The starting design is a 67-residue minibinder of three helices, set against a WXG100 family type VII secretion target from Nocardia. All structures and outcomes here come from computer prediction, and none has been confirmed by experiment.

Target: MHSEHEDHMRAEYDTYYRLGRDMFEAGTEAEIDRMEDQQSEIARRWQQGPHAEHWNYLADAEHDWEHAPDTMRRFMDNVAFNREHHTGLAALTDVQVRSQEQARELTGNDRPQPRRERGRGR

Starting binder: SQEELEEKILKEVMKKLEEKGIDKLSKSEIRRIIEEKVRENLGGYLFFILWLNVSLMVDEELKKRKQ

A model of the two together, with the target as the first chain:
Amino acid sequence: MHSEHEDHMRAEYDTYYRLGRDMFEAGTEAEIDRMEDQQSEIARRWQQGPHAEHWNYLADAEHDWEHAPDTMRRFMDNVAFNREHHTGLAALTDVQVRSQEQARELTGNDRPQPRRERGRGR
Amino acid sequence: SQEELEEKILKEVMKKLEEKGIDKLSKSEIRRIIEEKVRENLGGYLFFILWLNVSLMVDEELKKRKQ
């Protein structure tokens, strides 16, 4: 997958994820319906396009990081070990590593850090 | 159990590889088959844990067969 397609996928997945989060705080049913429609349209385009494999991988990663982050930290440690020891089928491609990193960030599982919320000028 | 599921998935993967011809498949095609079979058989477990364990099992099995 060329870098321009990957950059586009990452931006669209960020939007897809944000819509899924934001609809729980929407004020009306009409807003929820619009956000669901937008979210579904994004996913359908990628799932029906030539890069569906990469989109689906990222969605799988986001799901697992959301539900079992400590297990996924151990998973990534094992993957790093396997790359060093060349176990072939259990290695991640560079695109897959970046998808794991994106999923980890989106789900708030980078290191425990307070979110930086400052007023204007910070 | 997770181990029993992993062994079931391994058997399904190896059956598919043999049907297509192990020597005719690229590494990425084999990985795609593994992902497919794991996805078909999640059983309430994490996708990437099953994927990791099955991938290691397939890799070992292929080494045994090719020496």

On the binder's second helix, K27, I30 and R31 gather around target L89, while R32 and R39 form salt bridges with target E53 and D60. A loop carrying L46 and F47 passes target D64 and leads into the third helix. There F48 lies among target Y57, D60, A61, D64, M72 and F75. Further along, I49, W51, L52, S55, L56 and V58 cover a stretch from target T71 and F75 to the loop holding L89, A90 and L92. Every change below is to the binder.

Problem: What does F47H/S55I/L56H do to the starting design?

Solution: It is predicted to be severely damaging, and no reliable pose emerges. F47 lay against target D60, and S55 and L56 against A90. A bulkier residue at 55 may crowd the target loop, and both histidines reduce hydrophobic surface, but the effects cannot be separated.

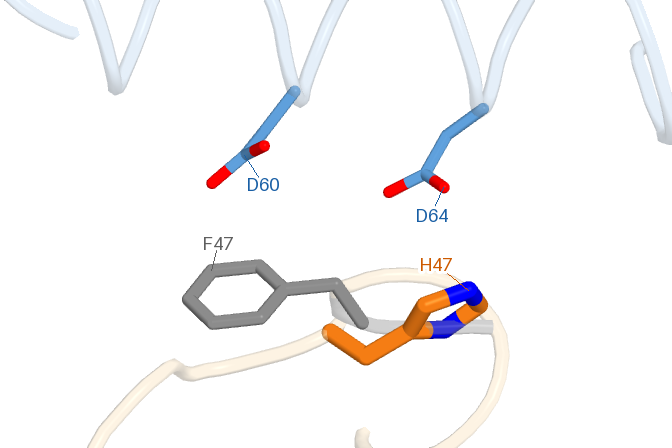
F47H beside target D60 and D64, with the old side chain gray, the new one orange and target residues blue. Here and below, any dashes link polar atoms that lie close in one sampled model; some don't hold up in repeat predictions, and the text doesn't count them.

Problem: How does I30V, in the second helix, fare?

Solution: It is predicted to be tolerated, with about the same result, so the start remains the running best. Valine touches target L89 as isoleucine did, suggesting that the extra carbon is dispensable.

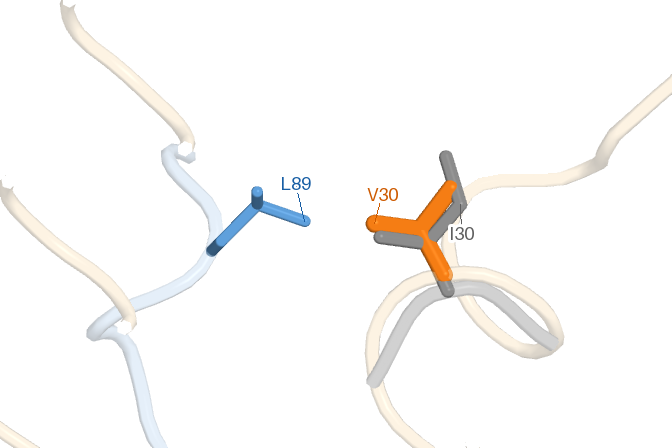
I30V beside target L89.

Problem: What about S28E, on the same helix?

Solution: This design outperforms the start in silico and becomes the running best. Neither serine nor glutamate holds a steady contact with the target, so the contacts do not explain the gain.

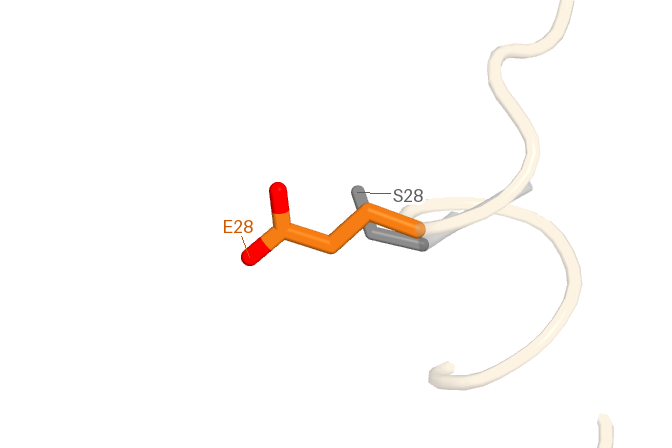
S28E, with no target residue near enough to draw.

Problem: With S28E in place, what follows from K27R/I49F/L56F?

Solution: The design underperforms badly in silico. Position 27 still only grazes target G88 and L89, and F49 meets T71 and F75 as isoleucine did. F56 nearly loses target A90, and binder E35 comes close to the like-charged target E53. The larger rings may shift the fit unfavorably.

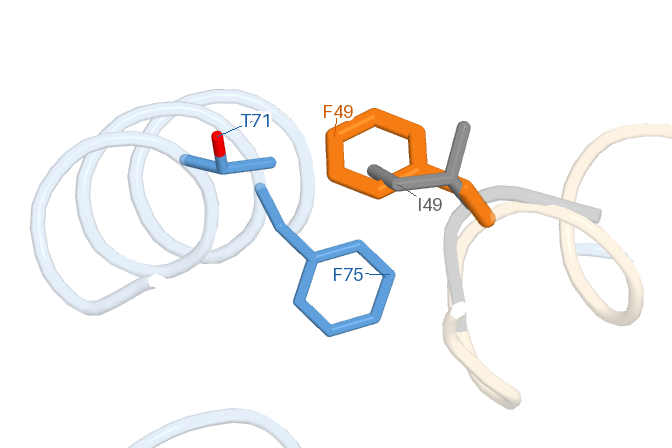
I49F with target T71 and F75.

Problem: How does F47H/F48I/V58W compare with the running best?

Solution: Heavy damage is predicted, with no trustworthy placement. Isoleucine probably cannot span the site that F48 filled between target Y57 and F75. The bulky W58 beside target L89, or H47 in the loop, could also contribute.

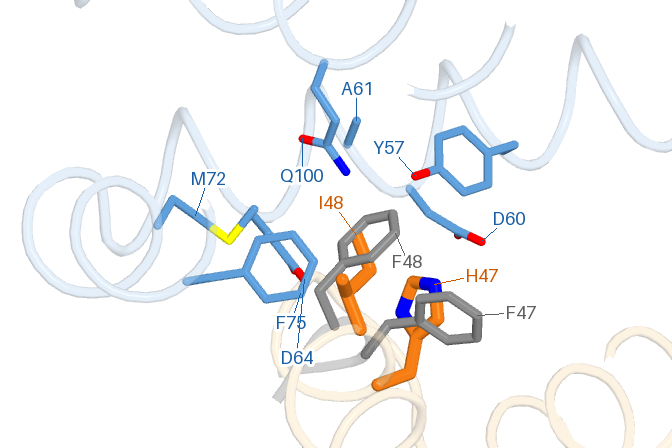
F48I and F47H, overlaid on the earlier pose, with target residues including Y57, D64 and F75.

Problem: What is the effect of I30T/R31E/F48Y?

Solution: It falls far behind in silico, and the pose is uncertain. I30 and R31 both touched target L89, and R31 hydrogen-bonded to Q96 and the backbone of L89 and A91. Glutamate cannot donate those bonds, threonine is more polar than isoleucine, and tyrosine brings a hydroxyl toward target M72 and F75. Any of these might be costly.

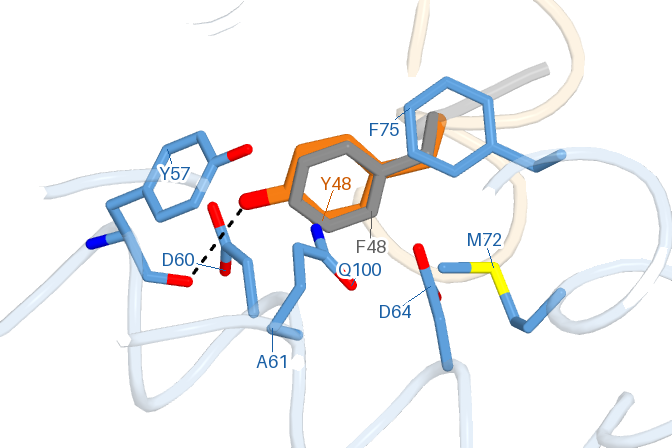
F48Y among target Y57, D64, M72 and F75.

Problem: Where does K27L/I30L/L56W leave the design?

Solution: It underperforms the running best in silico. Both leucines rest on target L89, and binder R31 gains a bond to the G88 backbone. Position 56, however, trades target A90 for H86, perhaps because tryptophan is too large for the original spot.

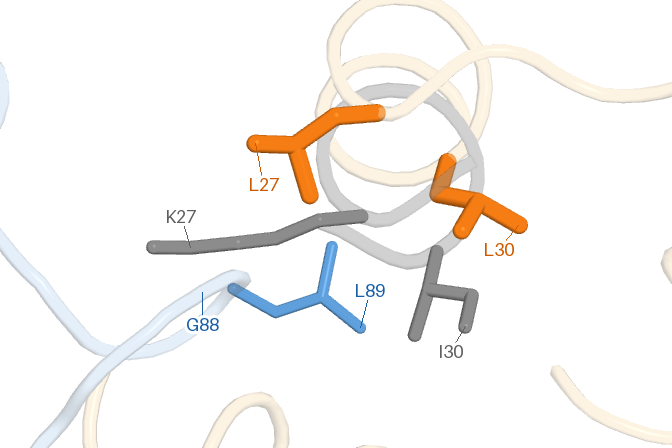
K27L and I30L with target G88 and L89.

Problem: What happens with K27E/E35L/F48T?

Solution: The combination is predicted to be strongly damaging. E27 gains a hydrogen bond to the target L89 backbone, while L35 gives up a faint touch on Q96. T48 hydrogen-bonds to target D64 and Q100 but no longer reaches M72 or F75, and binder W51 also loses F75. The new polar bonds apparently do not repay the lost hydrophobic packing.

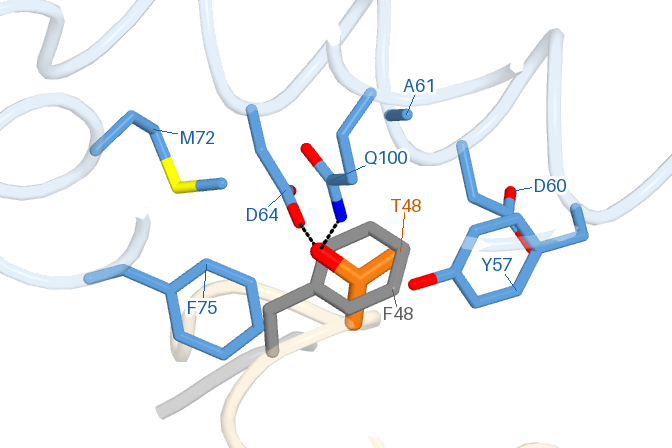
F48T with target residues including D64, M72, F75 and Q100.

Problem: How does Q2E/K27E/W51L fare?

Solution: It underperforms by a wide margin in silico. Position 2 stays off the target, and position 27 still just brushes it. W51 bridged target F75, A90 and L92, whereas leucine makes no steady contact, which makes W51L the likeliest cause.

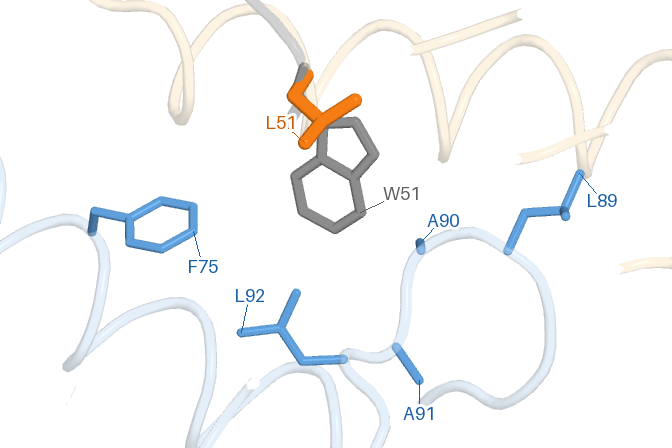
W51L with target F75, A90 and L92.

Problem: What comes of R31K/Y45R/F47D?

Solution: These changes are predicted to be advantageous and join S28E in the running best. K31 keeps target L89 and the bond to the A91 backbone, though it drops the bonds to Q96 and the L89 backbone. Y45 had no steady contact, but R45 forms a salt bridge with target D64. Binder L46 moves from target D64, A68 and T71 to Y57 and D60. The bridge and rearranged loop may outweigh the repulsion expected from D47, which leaves target D60 and sits near D64.

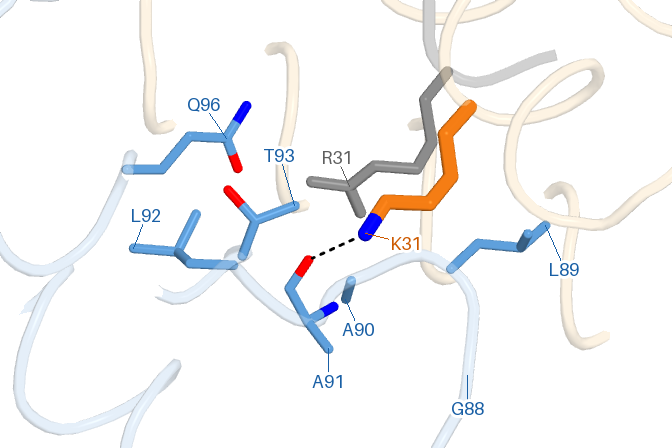
R31K with target residues including L89, A91 and Q96.

Problem: On this new base, what does L46Y/I49H/L62A do?

Solution: The prediction is severe damage, without a dependable pose. Tyrosine may not fit where L46 met target Y57 and D60, and histidine puts a polar ring where I49 met T71 and F75. L62, in the third helix, had only skimmed target L89.

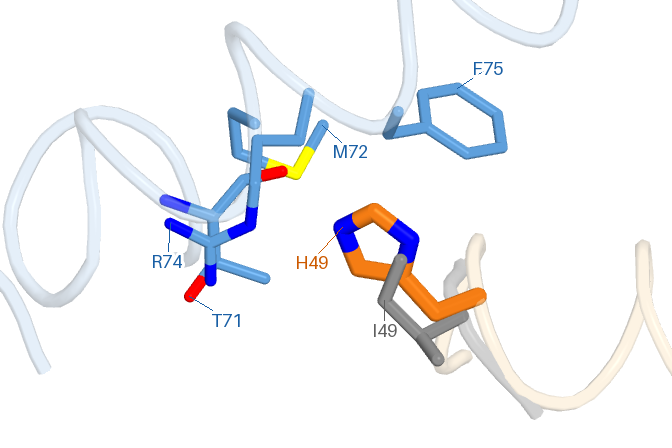
I49H, overlaid on the earlier pose, with target T71, M72, R74 and F75.

Problem: And K31L/L46G/L56I?

Solution: This design does far worse in silico and cannot be placed with confidence. Leucine lacks the amine with which K31 could bond to the target A91 backbone. Glycine removes the side chain that met Y57 and may loosen the binder's loop, while isoleucine alters the shape facing A90. No single cause stands out.

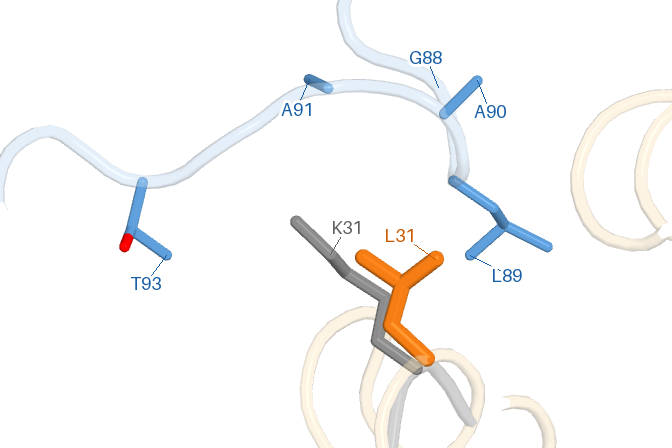
K31L, overlaid on the earlier pose, with target residues including L89 and A91.

Problem: How does Q2E/R32K/I49A compare?

Solution: It outperforms the running best in silico, and all three changes carry forward. E2 remains away from the target. R32 had drifted to a marginal contact with target E53, and K32 restores the salt bridge. A49 largely withdraws from target T71 and F75, while binder F48 regains a backbone hydrogen bond to D64. A smaller neighbor may let F48 settle, though the credit cannot be divided.

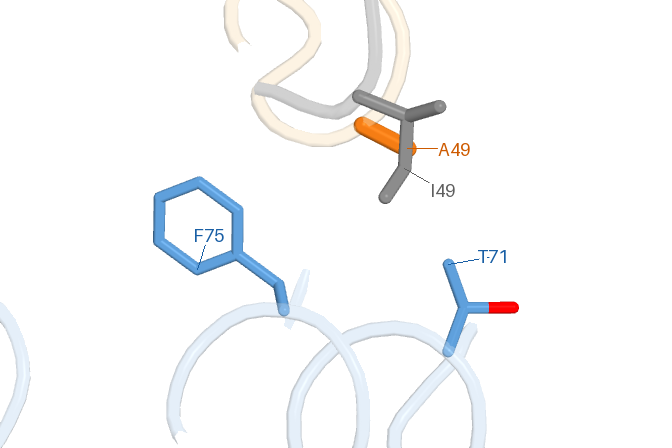
I49A with target T71 and F75.

Problem: What results from R39A/F48K/V58Q?

Solution: It is predicted to be highly damaging, and no convincing complex forms. Alanine cannot keep the salt bridge from R39 to target D60. Lysine brings charge into the partly hydrophobic site of F48, and glutamine puts a polar group where V58 touched target L89.

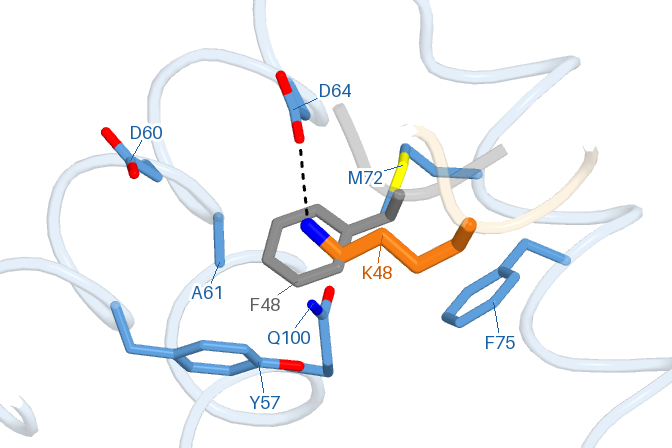
F48K with target residues including Y57, D60, M72 and F75.

Problem: What is the effect of K27N/D47K/A49T?

Solution: The set is predicted to be tolerated, but with no gain it is not kept. Position 27 swaps a bond to the target T87 backbone for contact with L89, and T49 rests on T71. K47 removes the like-charge pairing with target D64 yet hardly touches it. These positions seem permissive, unless their effects cancel.

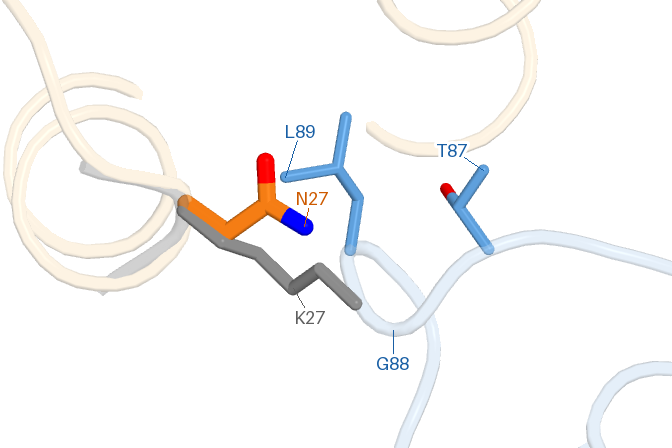
K27N with target T87, G88 and L89.

Problem: How does K27E/E36R/W51L fare?

Solution: It underperforms sharply in silico. E27 exchanges the bond to target T87 for contact with G88, and position 36 has no steady contact either way. L51 again loses target F75, A90 and L92, and binder S55 slips off A90. This points to the tryptophan, although K27E accompanies W51L both times.

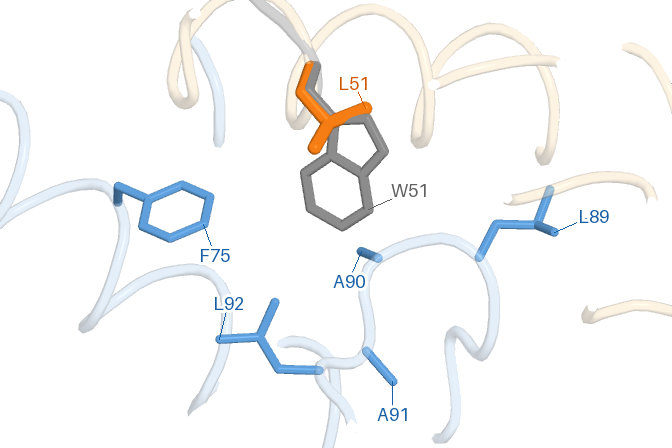
W51L with target F75 and the loop from L89 to L92.

Problem: What does I30L/L46I/F48Q do?

Solution: Major damage is predicted, and the pose is unresolved. The first two changes reshape hydrophobic side chains that met target L89 and Y57. Glutamine replaces the ring of F48 with a flexible polar group, plausibly the greater loss.

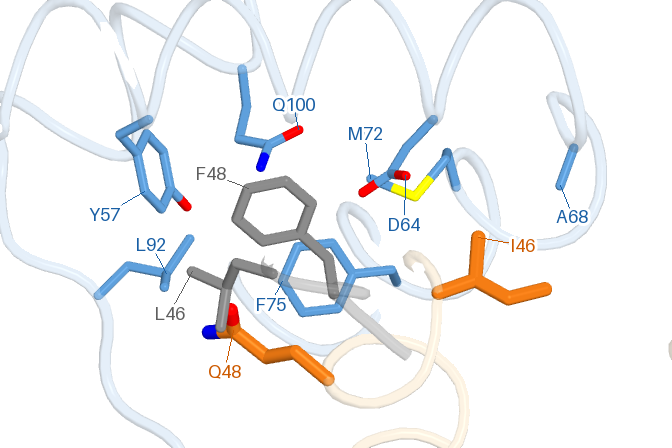
F48Q and L46I with target residues including Y57, D64 and F75.

The overall best design carries Q2E/S28E/R31K/R32K/Y45R/F47D/I49A. It far outperforms the start in silico, and its interface is predicted with confidence.

Final binder: SEEELEEKILKEVMKKLEEKGIDKLSKEEIKKIIEEKVRENLGGRLDFALWLNVSLMVDEELKKRKQ

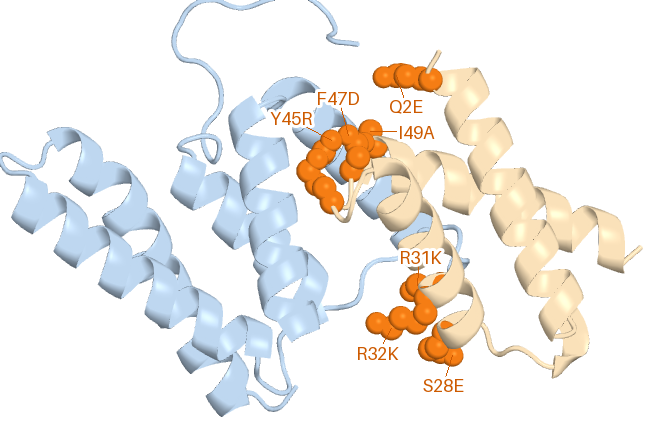
The final complex, with the target pale blue, the binder pale orange and side chains that differ from the start as orange spheres.

The predictions favor a binder anchored by two aromatic side chains: phenylalanine at 48, reaching from target Y57 to M72 and F75, and tryptophan at 51, joining target F75 to A90 and L92. Every design replacing either does far worse, though always with other changes present. Around target L89 and A90, they favor moderate hydrophobic residues, such as isoleucine or valine at binder 30, leucine at 56 and valine at 58, with lysine or arginine at 31 bonding to the target backbone.

The target's acidic E53, D60 and D64 are best met, in these models, by positive side chains at binder 32, 39 and 45, with leucine at 46 against target Y57. Binder 27 and 47 appear more accommodating, and 49 can be small. The predictions discourage rings at 49 or 56, an acid at 31, and trading the aromatic packing at 48 for polar contacts.